# Nanobody variants against the prevent-host-death protein

The nanobody covers a stretch of the prevent-host-death protein where strands, loops and a short helical segment present hydrophobic side chains beside charged and polar ones.

Target sequence: MHEPNVDRTNVQKPIVIEVAGEPLGVVVPDAEVYRFLAVKLPAFAIDGQTFESVEAARIAASQVLRINDGDAP

Starting nanobody: EVQLVESGGGLVKPGGSLRLSCAASGFTFSDSGMAWFRQAPGKEREFVSAYSILGITFYADSVKGRFTISRDNAKNSLYLQMNSLRAEDTAVYYCAALPFRSGRGYGRPPLTYWGQGTLVTVSS

Predicted starting complex, target first:
Amino acid sequence: MHEPNVDRTNVQKPIVIEVAGEPLGVVVPDAEVYRFLAVKLPAFAIDGQTFESVEAARIAASQVLRINDGDAP
Amino acid sequence: EVQLVESGGGLVKPGGSLRLSCAASGFTFSDSGMAWFRQAPGKEREFVSAYSILGITFYADSVKGRFTISRDNAKNSLYLQMNSLRAEDTAVYYCAALPFRSGRGYGRPPLTYWGQGTLVTVSS
């Protein structure tokens, strides 16, 4: 697997990743995986990471919120 | 090999300004989220500011309105402009990078790279 350029002009519809009603980031297709792009500080820890599915990204965002905050609502 | 080298620290009076720089190498700089952290003596390292891949900036409440993070992809450099400095800003400031890697981030903390730090002392 190589590191393709992110095609900013040809981005397919991003899918919002919400945890407990808070939009933490979006996922965009990147070859055969989804790339997470953070929009809130707690999710910055996984900014740019790739996942096999949208659900995998949501699980990761949930776990990062718990680990980094400990007190998240 | 990933390297992050901070510079621009020093002694400054309260109300003064400093500009920190972080020169990065060993990874594709534009594909990476970048951040500044700081650690005062006897305290835990704390978040200061971050610059996401999307170009969204984040600030700790204690520095918002006084500090400005920026990046220059052509120079592989991250900056922190610090204005209206206070004694409580005294700390070692660290540059951090979260370089893009193919593979799973699921269920694991991301690998973070740290510089050696640059000392900022705010004192009369």

Numbering is sequential along each chain and follows no antibody scheme. Initially, binder Ala35, Ala50 and Ser52 surround target Phe44. CDR2 also covers target Leu37, Val39, Lys40, Leu41 and Asp47, while CDR3 reaches target Arg35, Ala45, Thr50 and Ile59.

All structures and binding effects here are computed and would need experimental confirmation. Each variant is ranked against the parent, the best design so far.

## Ser52 to Arg and Ser102 to Tyr

Provided both swaps are present, the binder's hold is predicted to loosen sharply. Binder Ser52 rests against target Phe44, and binder Ser102 grazes target Thr50. The variant cannot be placed reliably. Arginine may crowd the phenylalanine, but either swap could be responsible.

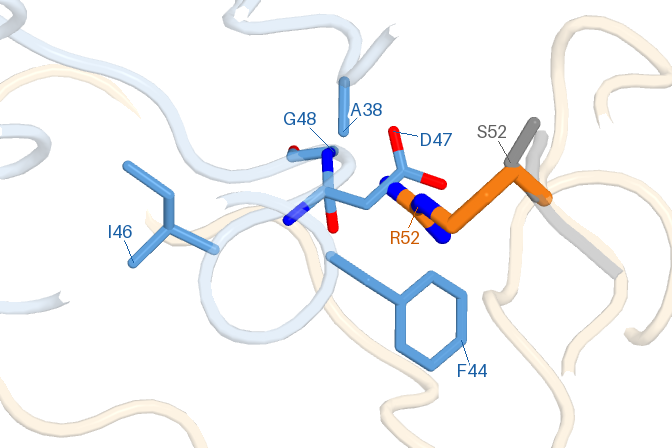
Ser52 to Arg is overlaid on the parent's pose, with the old side chain gray, the new one orange, and target residues including Phe44 and Asp47 blue. Only one of the repeated predictions is pictured each time, with dashes for its possible hydrogen bonds; the text follows the consensus of the predictions, so the two can differ.

## Ser52 to Thr

This swap probably makes a better binder, according to the prediction. Serine leans on target Phe44, whereas threonine lightly touches target Ala38, Phe44 and Asp47. Its extra methyl group may fill a little space while preserving the hydroxyl. This variant becomes the parent.

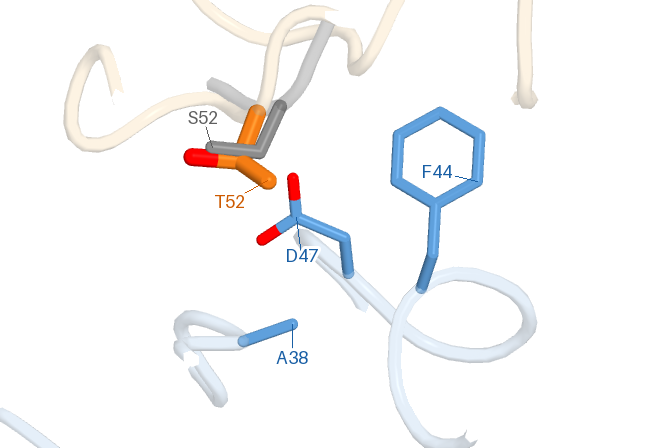
Ser52 to Thr is shown with target Ala38, Phe44 and Asp47.

## Pro99 to Val

If this swap is made, predicted binding is severely compromised. Binder Pro99 has no lasting target contact, yet the variant lacks a dependable binding mode. Proline restricts the backbone, so the effect may come through the shape of CDR3.

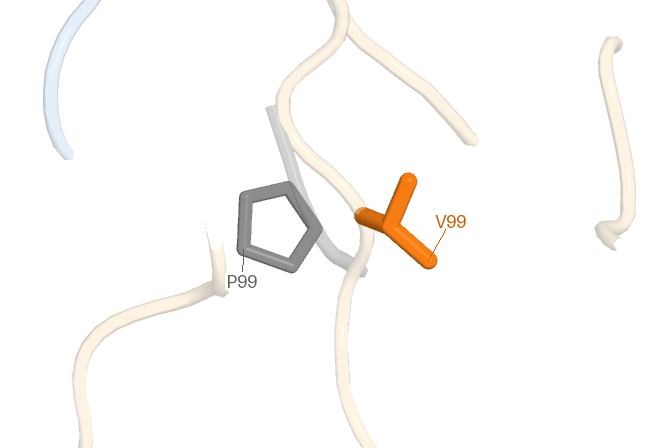
Pro99 to Val is overlaid on the parent's pose, with no target residue close enough to draw.

## Leu54 to Ala and Ser102 to Leu

With these swaps, the binder is expected to grip less well. Shortening binder Leu54 leaves only a glancing contact with target Leu37, while binder Leu102 settles against target Thr50, which serine only skims. The lost hydrophobic contact may outweigh the gain, and neither swap is kept.

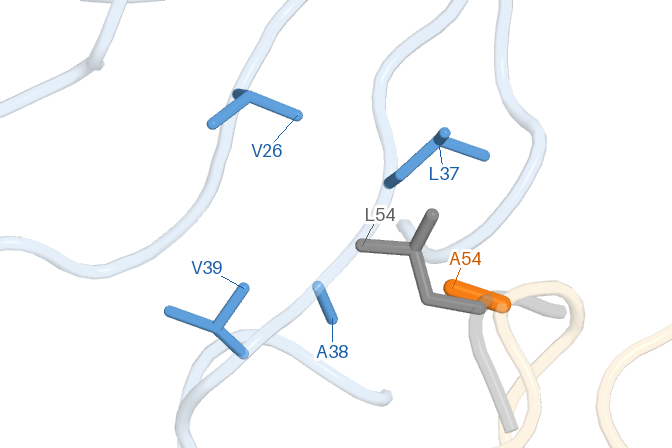
Leu54 to Ala is shown with target Val26, Leu37, Ala38 and Val39.

## Arg101 to Asn

With asparagine in place, the predicted hold stays about the same. In CDR3, Arg101 only brushes target Gln49, and asparagine makes no persistent contact, so little seems to be at stake. The parent keeps arginine.

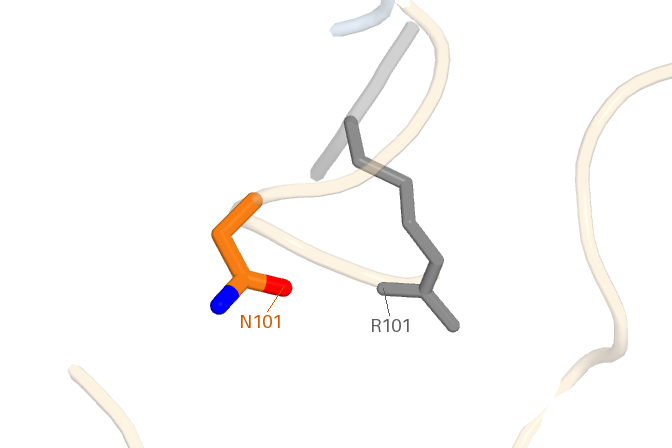
Arg101 to Asn is shown with no target residue in drawing range.

## Phe58 to Tyr and Leu98 to Arg

The prediction for this pair is a far worse binder. Binder Phe58 lies against target Lys40 and Leu41, and binder Leu98 against target Phe44 and Ala45. The variant's position is uncertain. Both swaps add polarity to largely nonpolar contacts, which may explain the loss.

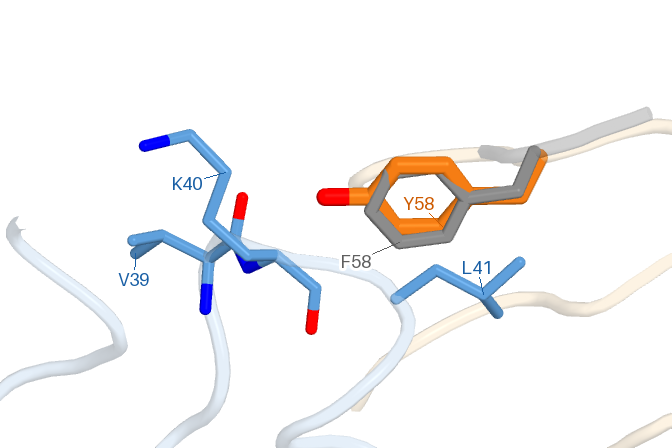
Phe58 to Tyr is shown with target Val39, Lys40 and Leu41.

## Ile53 to Thr and Ser102 to Ala

If both swaps are made, modelled binding suffers badly. Binder Ile53 sits against target Leu37 and Asp47, with a backbone hydrogen bond to the latter, while binder Ser102 is peripheral. No reliable complex emerges. Reduced hydrophobic cover of target Leu37 is plausible, though the swaps are not separated.

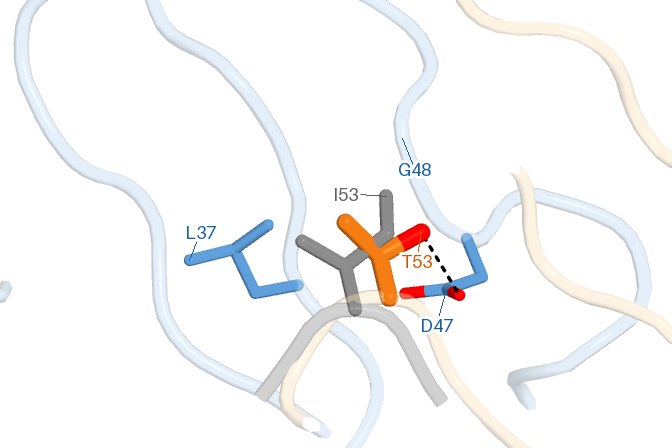
Ile53 to Thr is shown with target Leu37, Asp47 and Gly48.

## Ile53 to Arg

With arginine here, the predicted grip is far weaker. Nearby target Asp47 might seem to invite a salt bridge, but the variant finds no convincing placement. Isoleucine's compact, nonpolar fit against target Leu37 probably matters more than complementary charge.

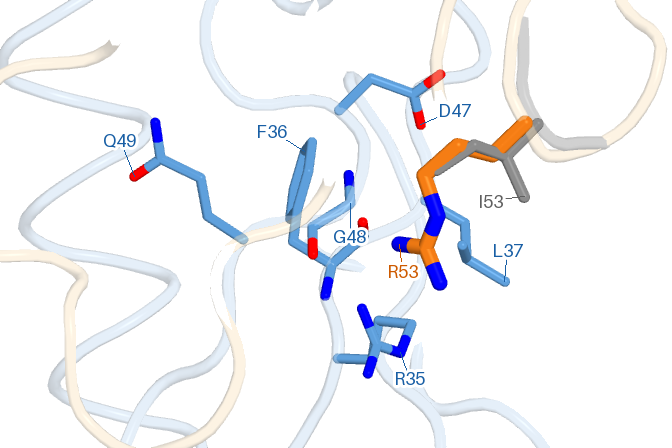
Ile53 to Arg is overlaid on the parent's pose near target Arg35, Leu37 and Asp47.

## Leu54 to Tyr and Pro99 to Ser

When both swaps are present, the hold is expected to loosen greatly, and the bound arrangement is unresolved. Tyrosine may be too bulky where binder Leu54 meets target Leu37, or replacing the proline may alter CDR3.

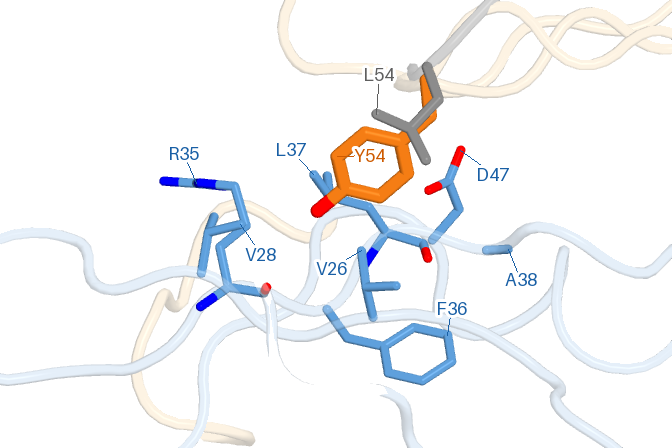
Leu54 to Tyr is overlaid on the parent's pose near target Val26, Val28 and Leu37.

## Met34 to Phe and Thr52 to His

This pair ranks as a much worse predicted binder. Binder Met34, in CDR1, and Thr52 both lightly touch target Phe44. The variant has no trustworthy placement, perhaps because one or both new rings crowd that region.

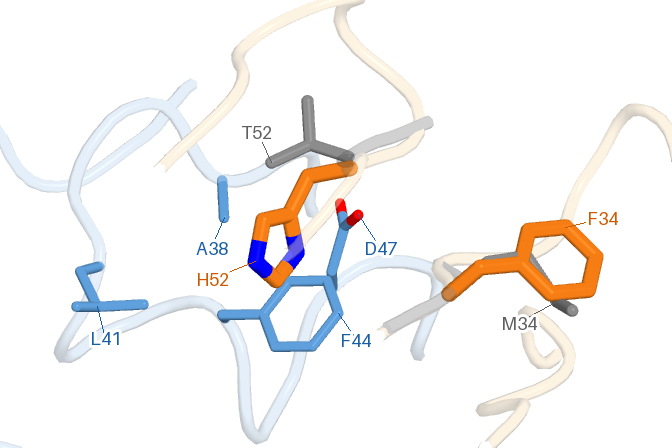
Thr52 to His and Met34 to Phe are overlaid on the parent's pose near target Ala38, Leu41, Phe44 and Asp47.

## Ala50 to Val and Ser102 to Gln

If these swaps are made, computed binding falls steeply. Binder Ala50 sits directly against target Phe44, whereas binder Ser102 only skims target Gln49 and Thr50. Valine may not fit, but the variant's contacts are uncertain and glutamine could contribute.

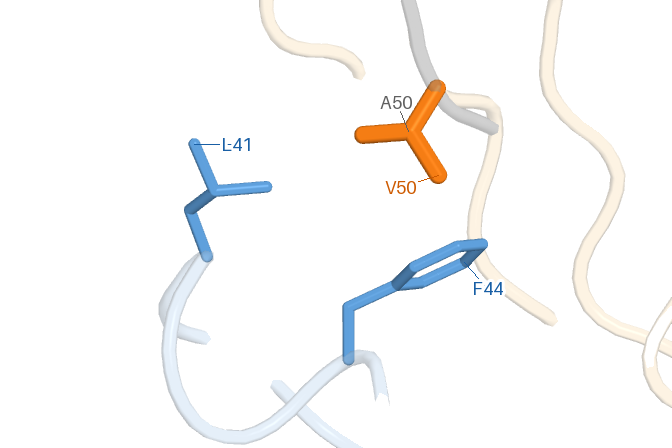
Ala50 to Val is overlaid on the parent's pose beside target Leu41 and Phe44.

## Phe58 to Tyr and Pro110 to Ala

With this pair, the binder is predicted to grip far worse, with no settled orientation. Tyrosine adds a hydroxyl to the ring that meets target Lys40 and Leu41. Binder Pro110 has no steady target contact in the parent, though it may brace CDR3.

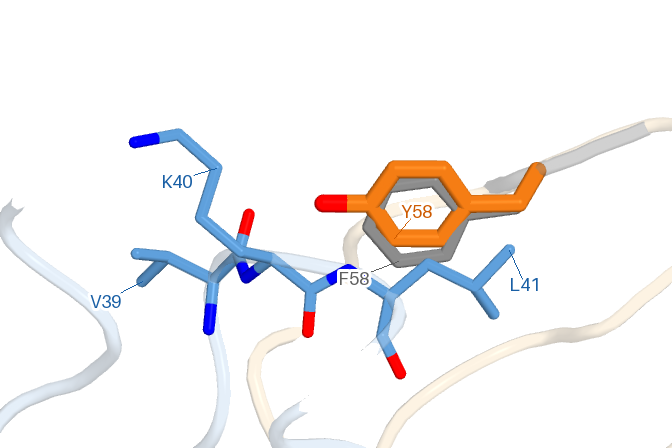
Phe58 to Tyr is overlaid on the parent's pose beside target Val39, Lys40 and Leu41.

## Asp31 to Leu and Arg108 to Gly

Provided both swaps are present, the predicted hold tightens. Binder Asp31, in CDR1, grazes target Gly48, while leucine has no consistent partner. Neither arginine nor glycine at binder position 108 engages the target steadily. The contacts do not explain the gain. Both swaps pass into the new parent.

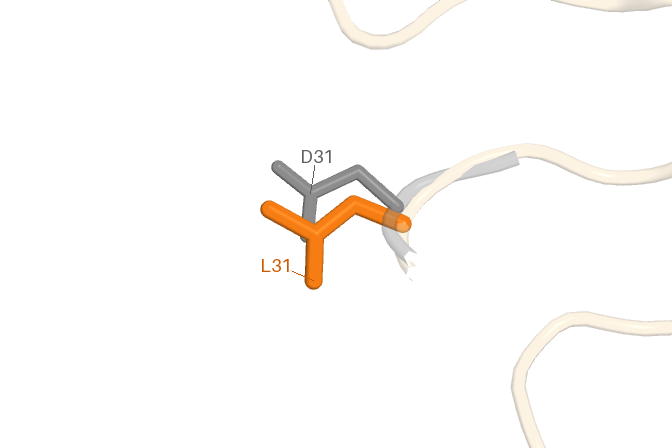
Asp31 to Leu is shown with no target residue near enough to draw.

## Tyr51 to Ile and Tyr106 to Lys

The computed result is a far worse binder. In this parent, binder Tyr106 lies against target Phe51 and Ala60 and hydrogen bonds to target Gln63; lysine merely brushes that glutamine. Binder position 51 keeps its faint contact with target Phe44. The nanobody shifts, and its Leu31 meets target Arg35. Losing the aromatic contacts and hydrogen bond is a likely cause, though not isolated.

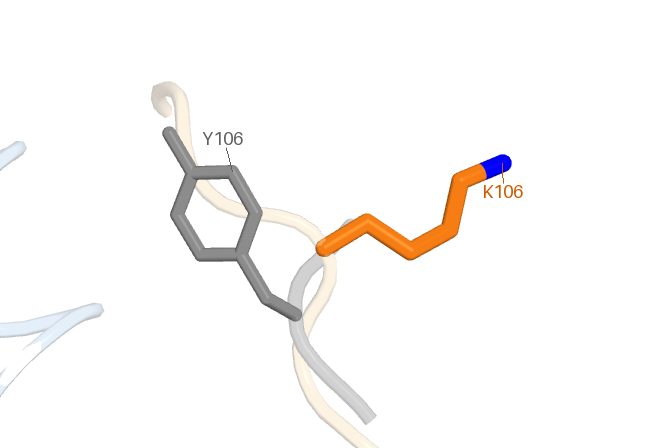
Tyr106 to Lys is shown with the parent overlaid on the new pose and no target residue in drawing range.

## Phe58 to Trp and Tyr106 to Trp

If both rings are enlarged, predicted binding is heavily compromised, leaving no credible complex. Tryptophan may be too large where binder Phe58 meets target Lys40 and Leu41. It also lacks the hydroxyl that binder Tyr106 can offer target Gln63.

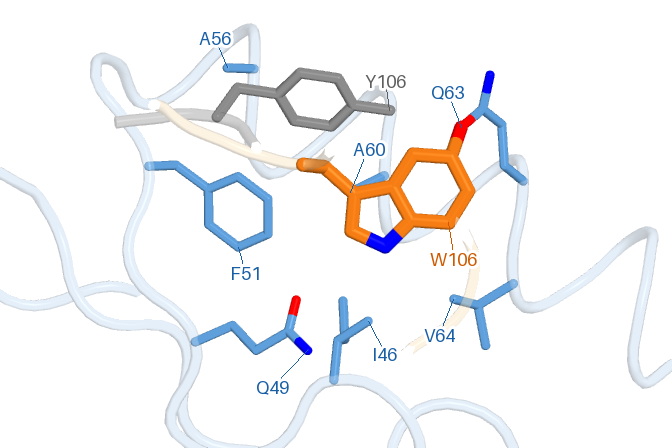
Tyr106 to Trp is shown with target residues including Phe51, Ala60 and Gln63.

## Phe58 to Tyr and Phe100 to Met

With these swaps, the modelled grip is much poorer and the placement unreliable. Methionine removes the CDR3 ring that rests on target Arg35. Every variant with binder Tyr58 fares badly, suggesting that a hydroxyl is unwelcome near target Lys40 and Leu41, but each carries a second swap.

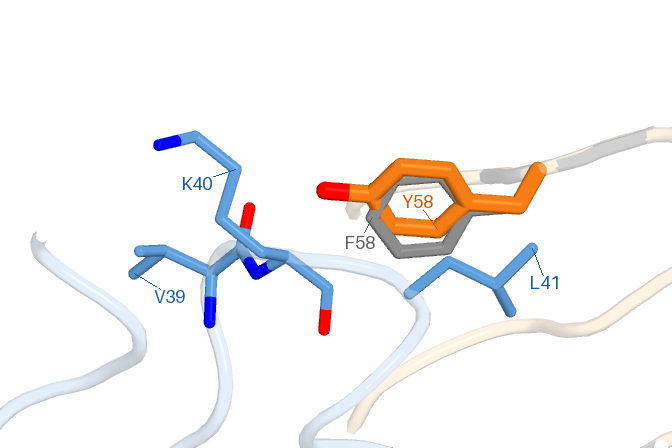
Phe58 to Tyr is overlaid on the parent's pose with target Val39, Lys40 and Leu41.

## Pro99 to Val, in the parent with Leu31 and Gly108

When valine is present, the hold is again predicted to loosen sharply. Binder Pro99 still has no stable target contact, and the variant cannot be positioned with confidence. An indirect effect on the loop remains plausible.

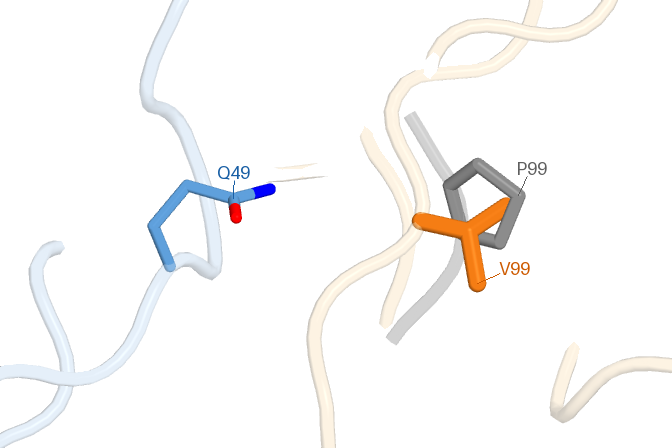
Pro99 to Val is overlaid on the parent's pose near target Gln49.

## Pro99 to Val and Phe100 to Ala

Together, these swaps give a better predicted binder. Binder Val99, like proline, makes no steady target contact. Binder Ala100 gives up the ring's close contact with target Arg35, only skimming it and target Gly48 and Gln49, while binder Leu31 now rests against that arginine.

Valine alone fares far worse in the same parent, so alanine makes the difference in this context. Removing the ring may let the valine-containing loop settle differently, although alanine is untested alone. Both swaps are kept.

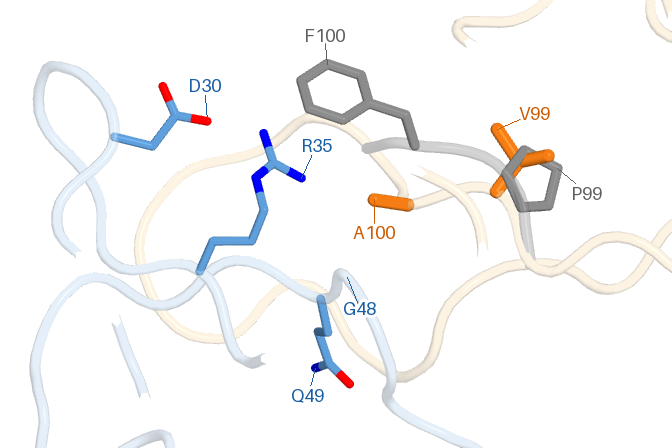
Phe100 to Ala and Pro99 to Val are shown with target Asp30, Arg35, Gly48 and Gln49.

## The best design and what the target favors

The best design carries Leu31, Thr52, Val99, Ala100 and Gly108, and is predicted to bind far better than the start, with a confidently modelled interface.

Final sequence: EVQLVESGGGLVKPGGSLRLSCAASGFTFSLSGMAWFRQAPGKEREFVSAYTILGITFYADSVKGRFTISRDNAKNSLYLQMNSLRAEDTAVYYCAALVARSGRGYGGPPLTYWGQGTLVTVSS

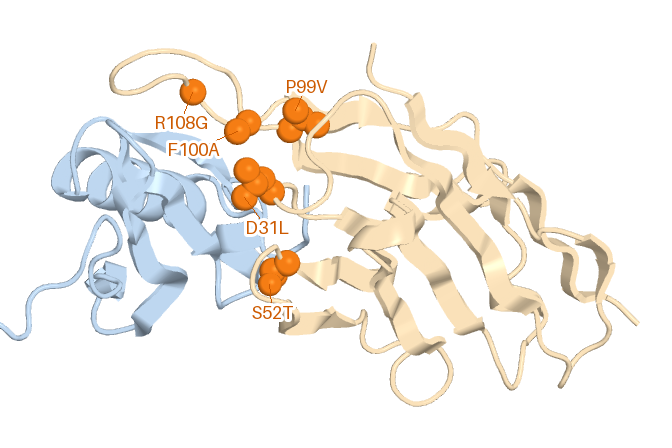
The final complex shows the target in pale blue and the binder in pale orange, with side chains that differ from the start as orange spheres.

The predictions favor a mostly hydrophobic interface centred on target Phe44. Small binder residues Ala35, Ala50 and Thr52 surround that ring, and binder Leu98 contacts both it and target Ala45. Aliphatic binder Ile53 and Leu54 cover target Leu37, with Ile53 also making a backbone hydrogen bond to target Asp47, and binder Ile56 covers target Val39. Aromatic binder Phe47 and Phe58 meet target Leu41.

Around this core, the predictions favor binder Leu31 against target Arg35, with Val99 and Ala100 kept together in CDR3. In the final complex, the backbone of binder Gly108 hydrogen bonds to target Gln49, and binder Pro110 lies against target Ile46 and Gln49. CDR3 contacts vary between parents, so they deserve rechecking after each swap.

On the binder, the predictions argue most directly against arginine at 53 and against Val99 beside Phe100. Less certainly, because the swaps come in pairs, they discourage bulky residues near target Phe44, charge at binder position 98, and replacing binder Leu54, Phe58 or Tyr106.